The target is the ribosome-associated translation inhibitor RaiA from Actinophytocola sp.: MRTRPTITLPVPRIVVRGEFGVDVAELVTRKLAPVARHAHVPLLDMHVRLTRHENLAGGRPVIVEVTLDVNGRQVRAEADAHGARDALDRVVDRLVRQLDSPPDPRRRRAGGRR

The starting binder is a nanobody, numbered sequentially along its chain: QVQLQESGGGLVQAGGSLRLSCAASGRTISDLVVGWYRQAPGKERELVATINTSGYAHYADSVRGRFTIARDNAKNTVYLQMNSLNPEDTAVYYCNAYPQIVRDDGDDDYWGQGTQVTVSS

Predicted structure:
């Protein structure tokens, strides 16, 4: 182990509900790419859910949820916004915060995937 | 239903190379994420590499720099070039494919039957 491992973003699995007028796979991949810079262990999997609700008065019609498998530990964030780009930006901020913060040892998962 | 057929496995000396192929029938692979997984006896199946529809590839740390995944949509085939093989690479290698985007509940993944790779010391 003579060099730092390069951490890359897994190819996301994406579930979409509602219509988005863009290439969702390209958008998700591009927006989430910076998350890898904050990982110090392998990222094993990534699931993304994008939902657009129609005509929510006073609401934010786009909800994004991301779940990362961070070397066997799940890290999850979600956010809502008026558009997919903004919602993804908010989710990225929340994921980065969790990746940069030391986890509480009592909350650290052990074999949580089943 | 998509059918995936792996080929190119076999016995190879340490330091050698193999090229695995995953040929698809029943559907084009141009809109599928395709991956290679491997399973050694007594171990869980693990990701080796994936390639998305745009050609973005992701590799497990243990193979990065030694393995290369590539797609050839004209031949409806994905390849795994494996260089600098060592005995720890010995496993059954499986091809996997799935749509990167699904609506509502997701479809199941498609899997091949596997091809044995054995690296002798």

The nanobody's CDR3 pairs backbone to backbone with a target strand at I14 and V16, while CDR1 and CDR2 meet the preceding target loop, T8 to P12. All structures and changes in binding here are predicted, and none is measured. Each mutant is built on and compared with the reference, the best design so far.

Q: In CDR2, Y56 hydrogen-bonds to the target's L9 backbone and packs against V11. What does Y56F do?

A: It is disfavored by the calculation, and no reliable pose emerges. Phenylalanine lacks the hydroxyl, so that hydrogen bond probably helps anchor this arrangement.

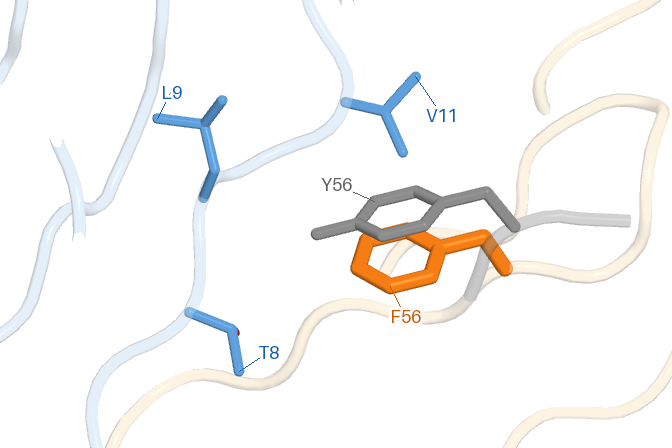
Y56F near target T8, L9 and V11, with the old side chain gray, the new one orange and target residues blue. Only one of the repeated predictions is pictured each time, with dashes for its possible hydrogen bonds; only those that persist from model to model count as bonds in the text.

Q: Besides Y56, Y56G/H58N/I101V/V102P changes H58, which grips target T8 to P10, I101, which touches target I14, V16, V24 and A25, and V102, which pairs with the strand. How does it fare?

A: It is predicted to bind more weakly, with its placement uncertain. Proline has no backbone NH for strand pairing, a plausible cause among several.

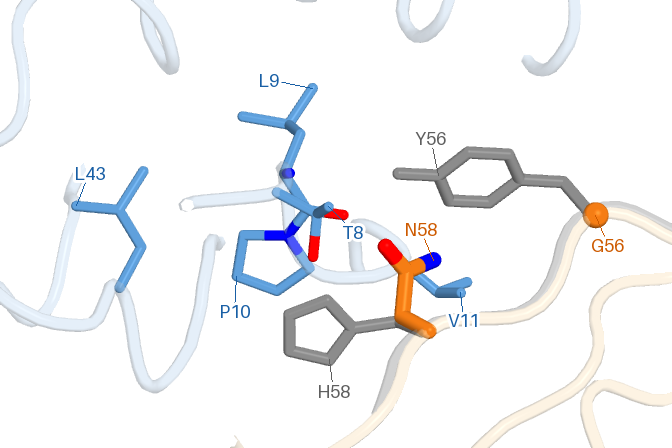
H58N and Y56G overlaid on the earlier pose, near target T8 to V11.

Q: What about N52S/H58N/I101V/R103Y? In CDR2, N52 rests on target V11. In CDR3, R103 bonds to the target's G18 backbone and forms a salt bridge with E19.

A: This is predicted to be neutral, and the reference stays. The pose shifts and S52 and Y56 lose contact. N58 keeps a bond to target T8, V101 touches I14 and A25, and Y103 lies on V16. Gains and losses may cancel.

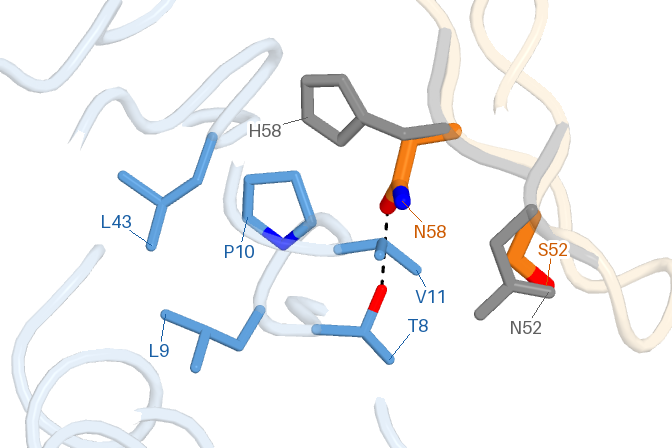
H58N and N52S near target T8 to V11, with the old binder overlaid on the new pose.

Q: Y56I/Y98H/I101F/V102Y alters the same loop contact, CDR3's Y98 against target R13, and two residues along the strand. What happens?

A: The mutant comes out behind in the prediction, without a dependable pose. Rings at 101 and 102 could crowd the strand, though losing Y56 might suffice.

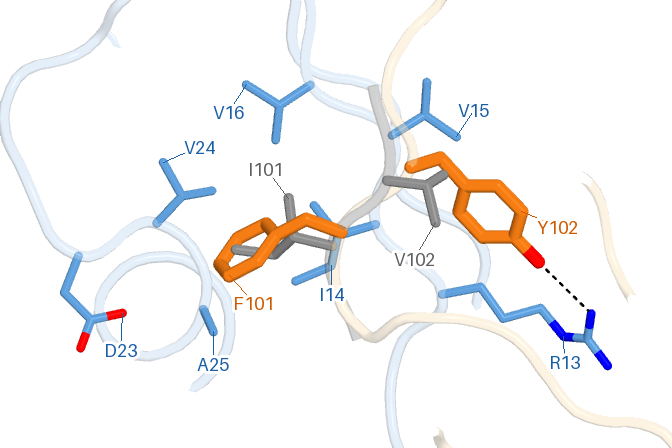
I101F and V102Y near target R13 to V16 and D23 to A25.

Q: CDR2's T50 grazes target V11, and CDR3's D109 forms a salt bridge with target R13. What follows from T50S/Y56D/I101P/D109N?

A: The set is predicted to be deleterious, and its pose is unresolved. It removes the Y56 anchor and a charge pair while putting proline beside the paired backbone, and any of these could matter.

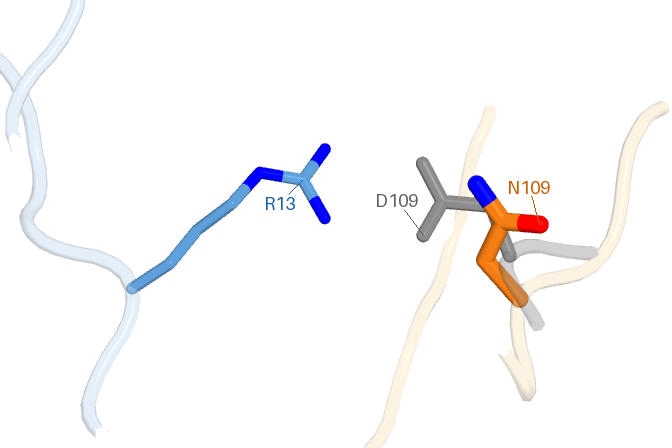
D109N overlaid on the earlier pose, beside target R13.

Q: What does I101V do alone, trimming one carbon from the side chain against target I14, V16, V24 and A25?

A: It is predicted to bind much more tightly and becomes the reference. Valine keeps all but the V24 contact, and H58 loses its bond to the target's L9 backbone. These contacts do not explain the gain, though a smaller β-branched residue may seat the strand more comfortably.

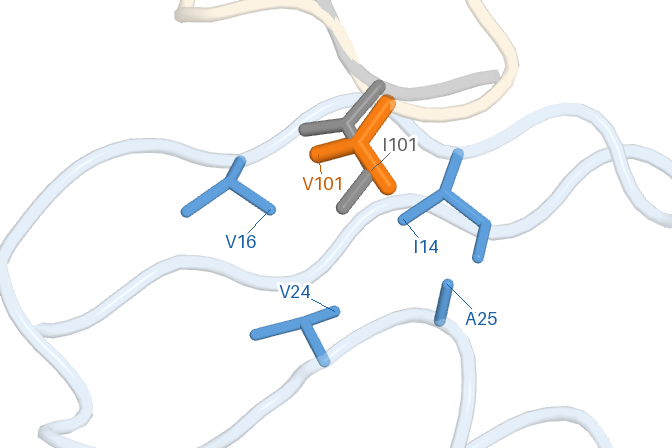
I101V among target I14, V16, V24 and A25.

Q: In CDR3, N96 brushes target R13, while Q100 touches V11 and bonds to the P12 and I14 backbones. How does Y56L/N96K/Q100Y/R103K compare?

A: It is strongly disfavored by the calculation, with no trustworthy pose. Lysine near target R13 may be repelled, and tyrosine may fit poorly at 100, but Y56 is also gone.

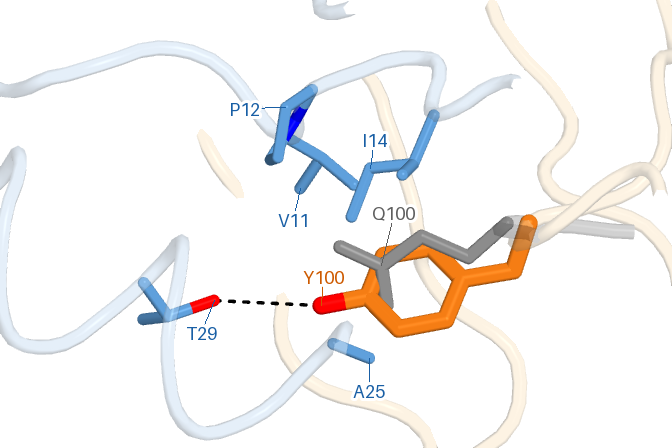
Q100Y near target V11, P12, I14, A25 and T29.

Q: T50R/N96D/Y98F/R103N replaces light contacts with target V11 and R13, the ring on R13, and the partner of E19. What is the result?

A: It comes out far behind in the prediction despite new salt bridges, from R50 to target D45 and from D96 to target R13. F98 still packs on R13, but R50 brings a like charge close to it and N103 only skims V16. Repulsion and the lost E19 pairing may outweigh the gains.

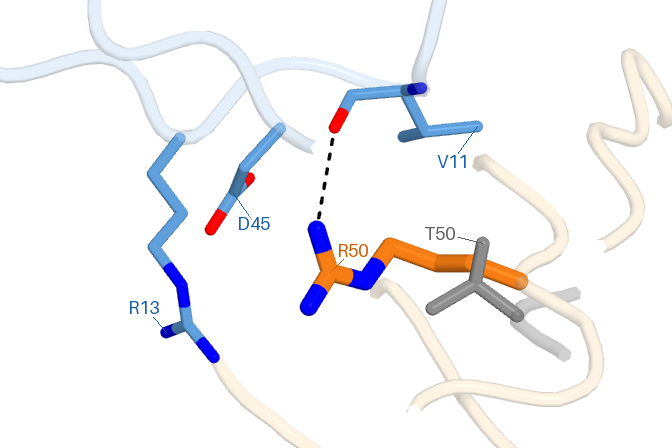
T50R among target V11, R13 and D45.

Q: Y98 lies against target R13. What does Y98D do?

A: It is predicted to be very damaging, and no clear pose forms. An opposite charge apparently cannot replace a broad ring against the arginine.

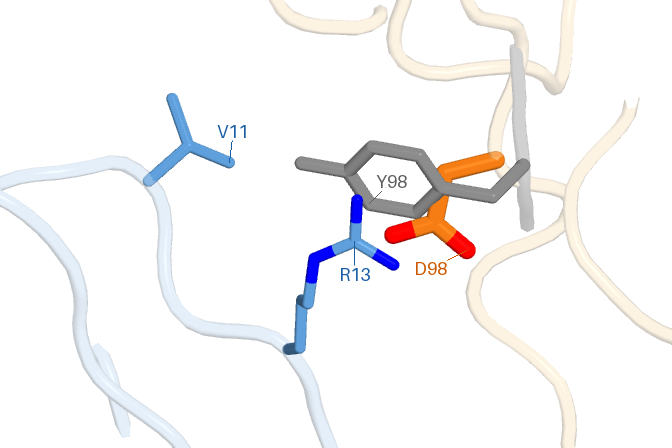
Y98D overlaid on the earlier pose, near target V11 and R13.

Q: CDR3's D108 has no lasting contact with the target. What about D108Y?

A: Predicted binding is much weaker. The tyrosine only grazes target R13, so contacts explain little. The aspartate may have supported CDR3's shape or complemented the arginine-rich target.

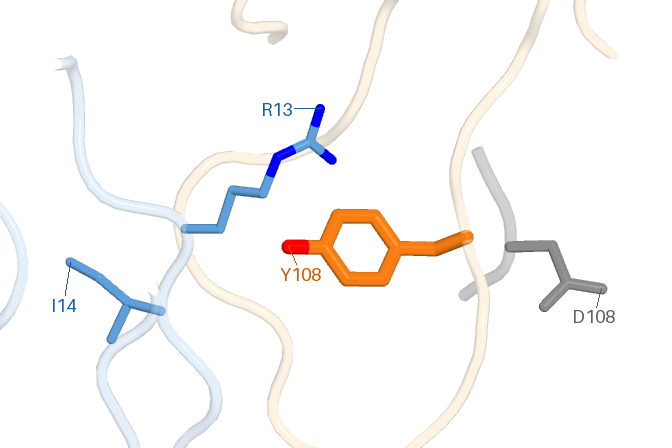
D108Y near target R13 and I14.

Q: What happens when Y98G removes the side chain resting on target R13?

A: The calculation strongly disfavors it. N96 gains a hydrogen bond to target R13, but G98 makes no stable contact and Q100 loses its bond to the target's P12 backbone. The ring seems to support this pose.

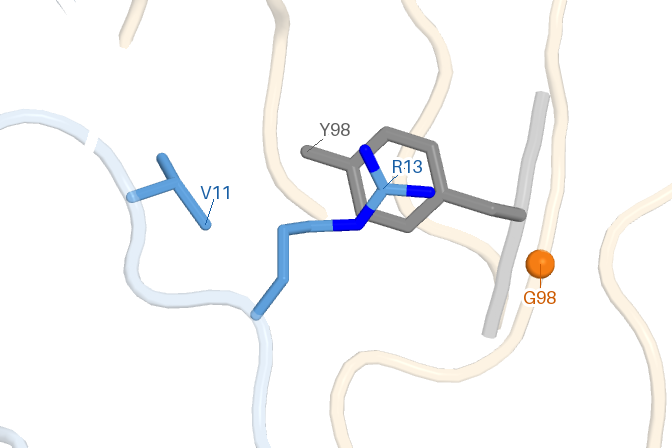
Y98G near target V11 and R13.

Q: How does R103Y fare alone, replacing the arginine that holds target G18 and E19?

A: It is predicted to be highly deleterious. Tyrosine packs on target V16, which here seems poor compensation for a hydrogen bond and a salt bridge.

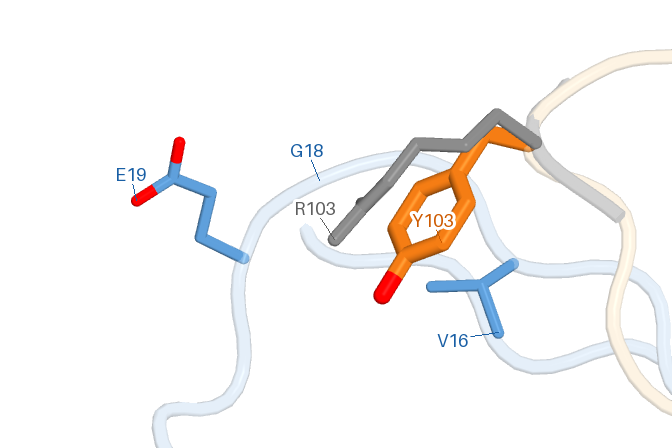
R103Y near target V16, G18 and E19.

Q: In CDR1, V33 packs against target V11. What does V33L do?

A: The mutant falls far behind in the prediction and has no settled pose. Leucine's different branching may fit badly here, and it offers no polar group to the nearby backbone.

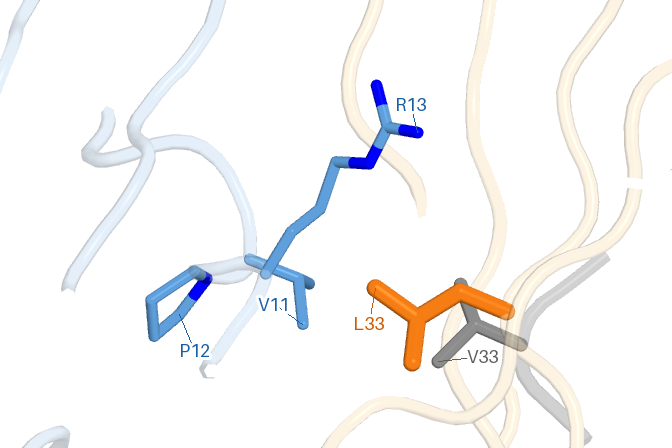
V33L near target V11, P12 and R13.

Q: V33Q/Y98G/R103Y/D108Y changes the contacts with target V11, R13 and G18/E19, along with the unengaged D108. What is the outcome?

A: It is predicted to be advantageous and becomes the reference, although three of its substitutions were each strongly disfavored alone. The pose shifts. Q33 bonds to the target's V11 backbone and packs on V11 and R13, which G98 hardly touches. Y103 lies on target V16, and Y108 packs on V15 and H47, hydrogen-bonding to the histidine.

The binder's Y56 lets go, while its framework L47 meets target L44, D45 and D69. The substitutions probably cooperate in this new arrangement, with glycine perhaps making room for glutamine. V33Q is never tested alone, so it cannot take the credit.

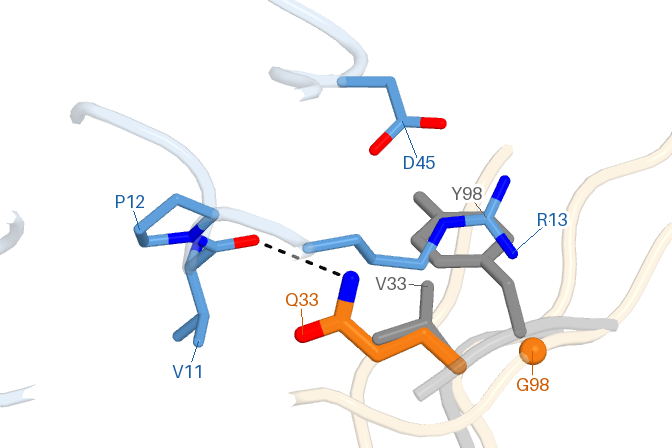
V33Q and Y98G near target V11, P12, R13 and D45, with the old binder overlaid on the new pose.

Q: D109 still forms its salt bridge with target R13. What does D109K do?

A: It is predicted to bind far more weakly. Lysine touches target H47 but sits close to R13, likely turning attraction into repulsion.

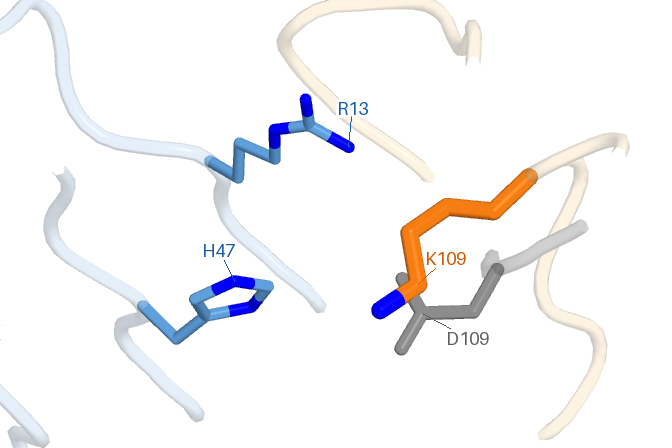
D109K near target R13 and H47.

Q: Y108 packs on target V15 and H47 and hydrogen-bonds to H47. What about Y108F?

A: The calculation disfavors it. The ring leaves both partners and just brushes target R13. Q33 loses its packing on target V11, though D105 gains a salt bridge with target R17. The hydroxyl probably holds the ring in place.

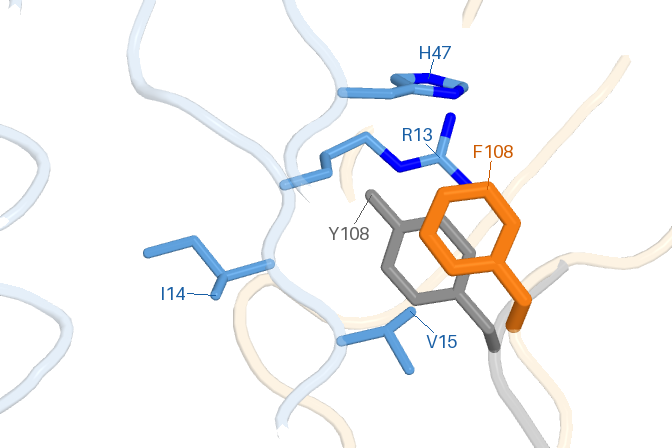
Y108F near target R13, I14, V15 and H47.

The best design carries V33Q/Y98G/I101V/R103Y/D108Y and is predicted, with a confident interface, to bind far more tightly than the start: QVQLQESGGGLVQAGGSLRLSCAASGRTISDLQVGWYRQAPGKERELVATINTSGYAHYADSVRGRFTIARDNAKNTVYLQMNSLNPEDTAVYYCNAGPQVVYDDGDYDYWGQGTQVTVSS

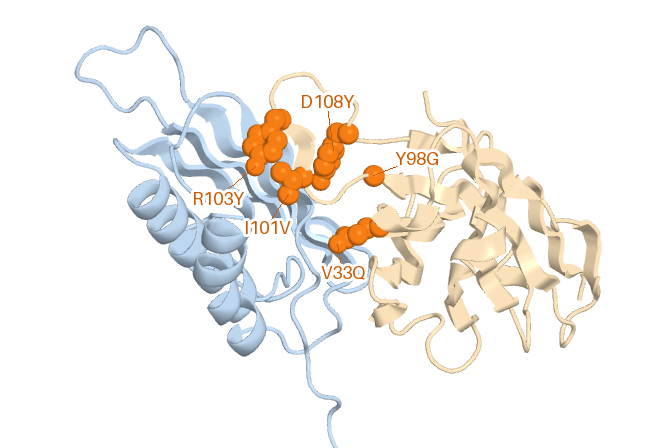
The final complex, with the target pale blue, the binder pale orange and side chains that differ from the start as orange spheres.

The predictions favor a binder that pairs its backbone with target I14 and V16, here through Q100, V102 and D104, with a compact valine at 101. They favor aspartate at 109 facing target R13. In the final pose they also favor tyrosine at 108, hydroxyl included, against target V15 and H47, within a combination that has glutamine at 33 reaching the target's V11 backbone, glycine at 98 and tyrosine at 103. Binder L47, T50, H58 and D61 extend the modelled interface over target T8, P42, L44, D45, D69 and N71.

Mutants with positive charge beside target R13, leucine at 33, or proline or bulky rings at 101 and 102 are disfavored, though the prolines and rings appear only in combinations. The predicted preferences also depend on the pose. The original arrangement relies on Y56, Y98 and R103, while the final one does without their original contacts, so a substitution is best judged together with its neighbors.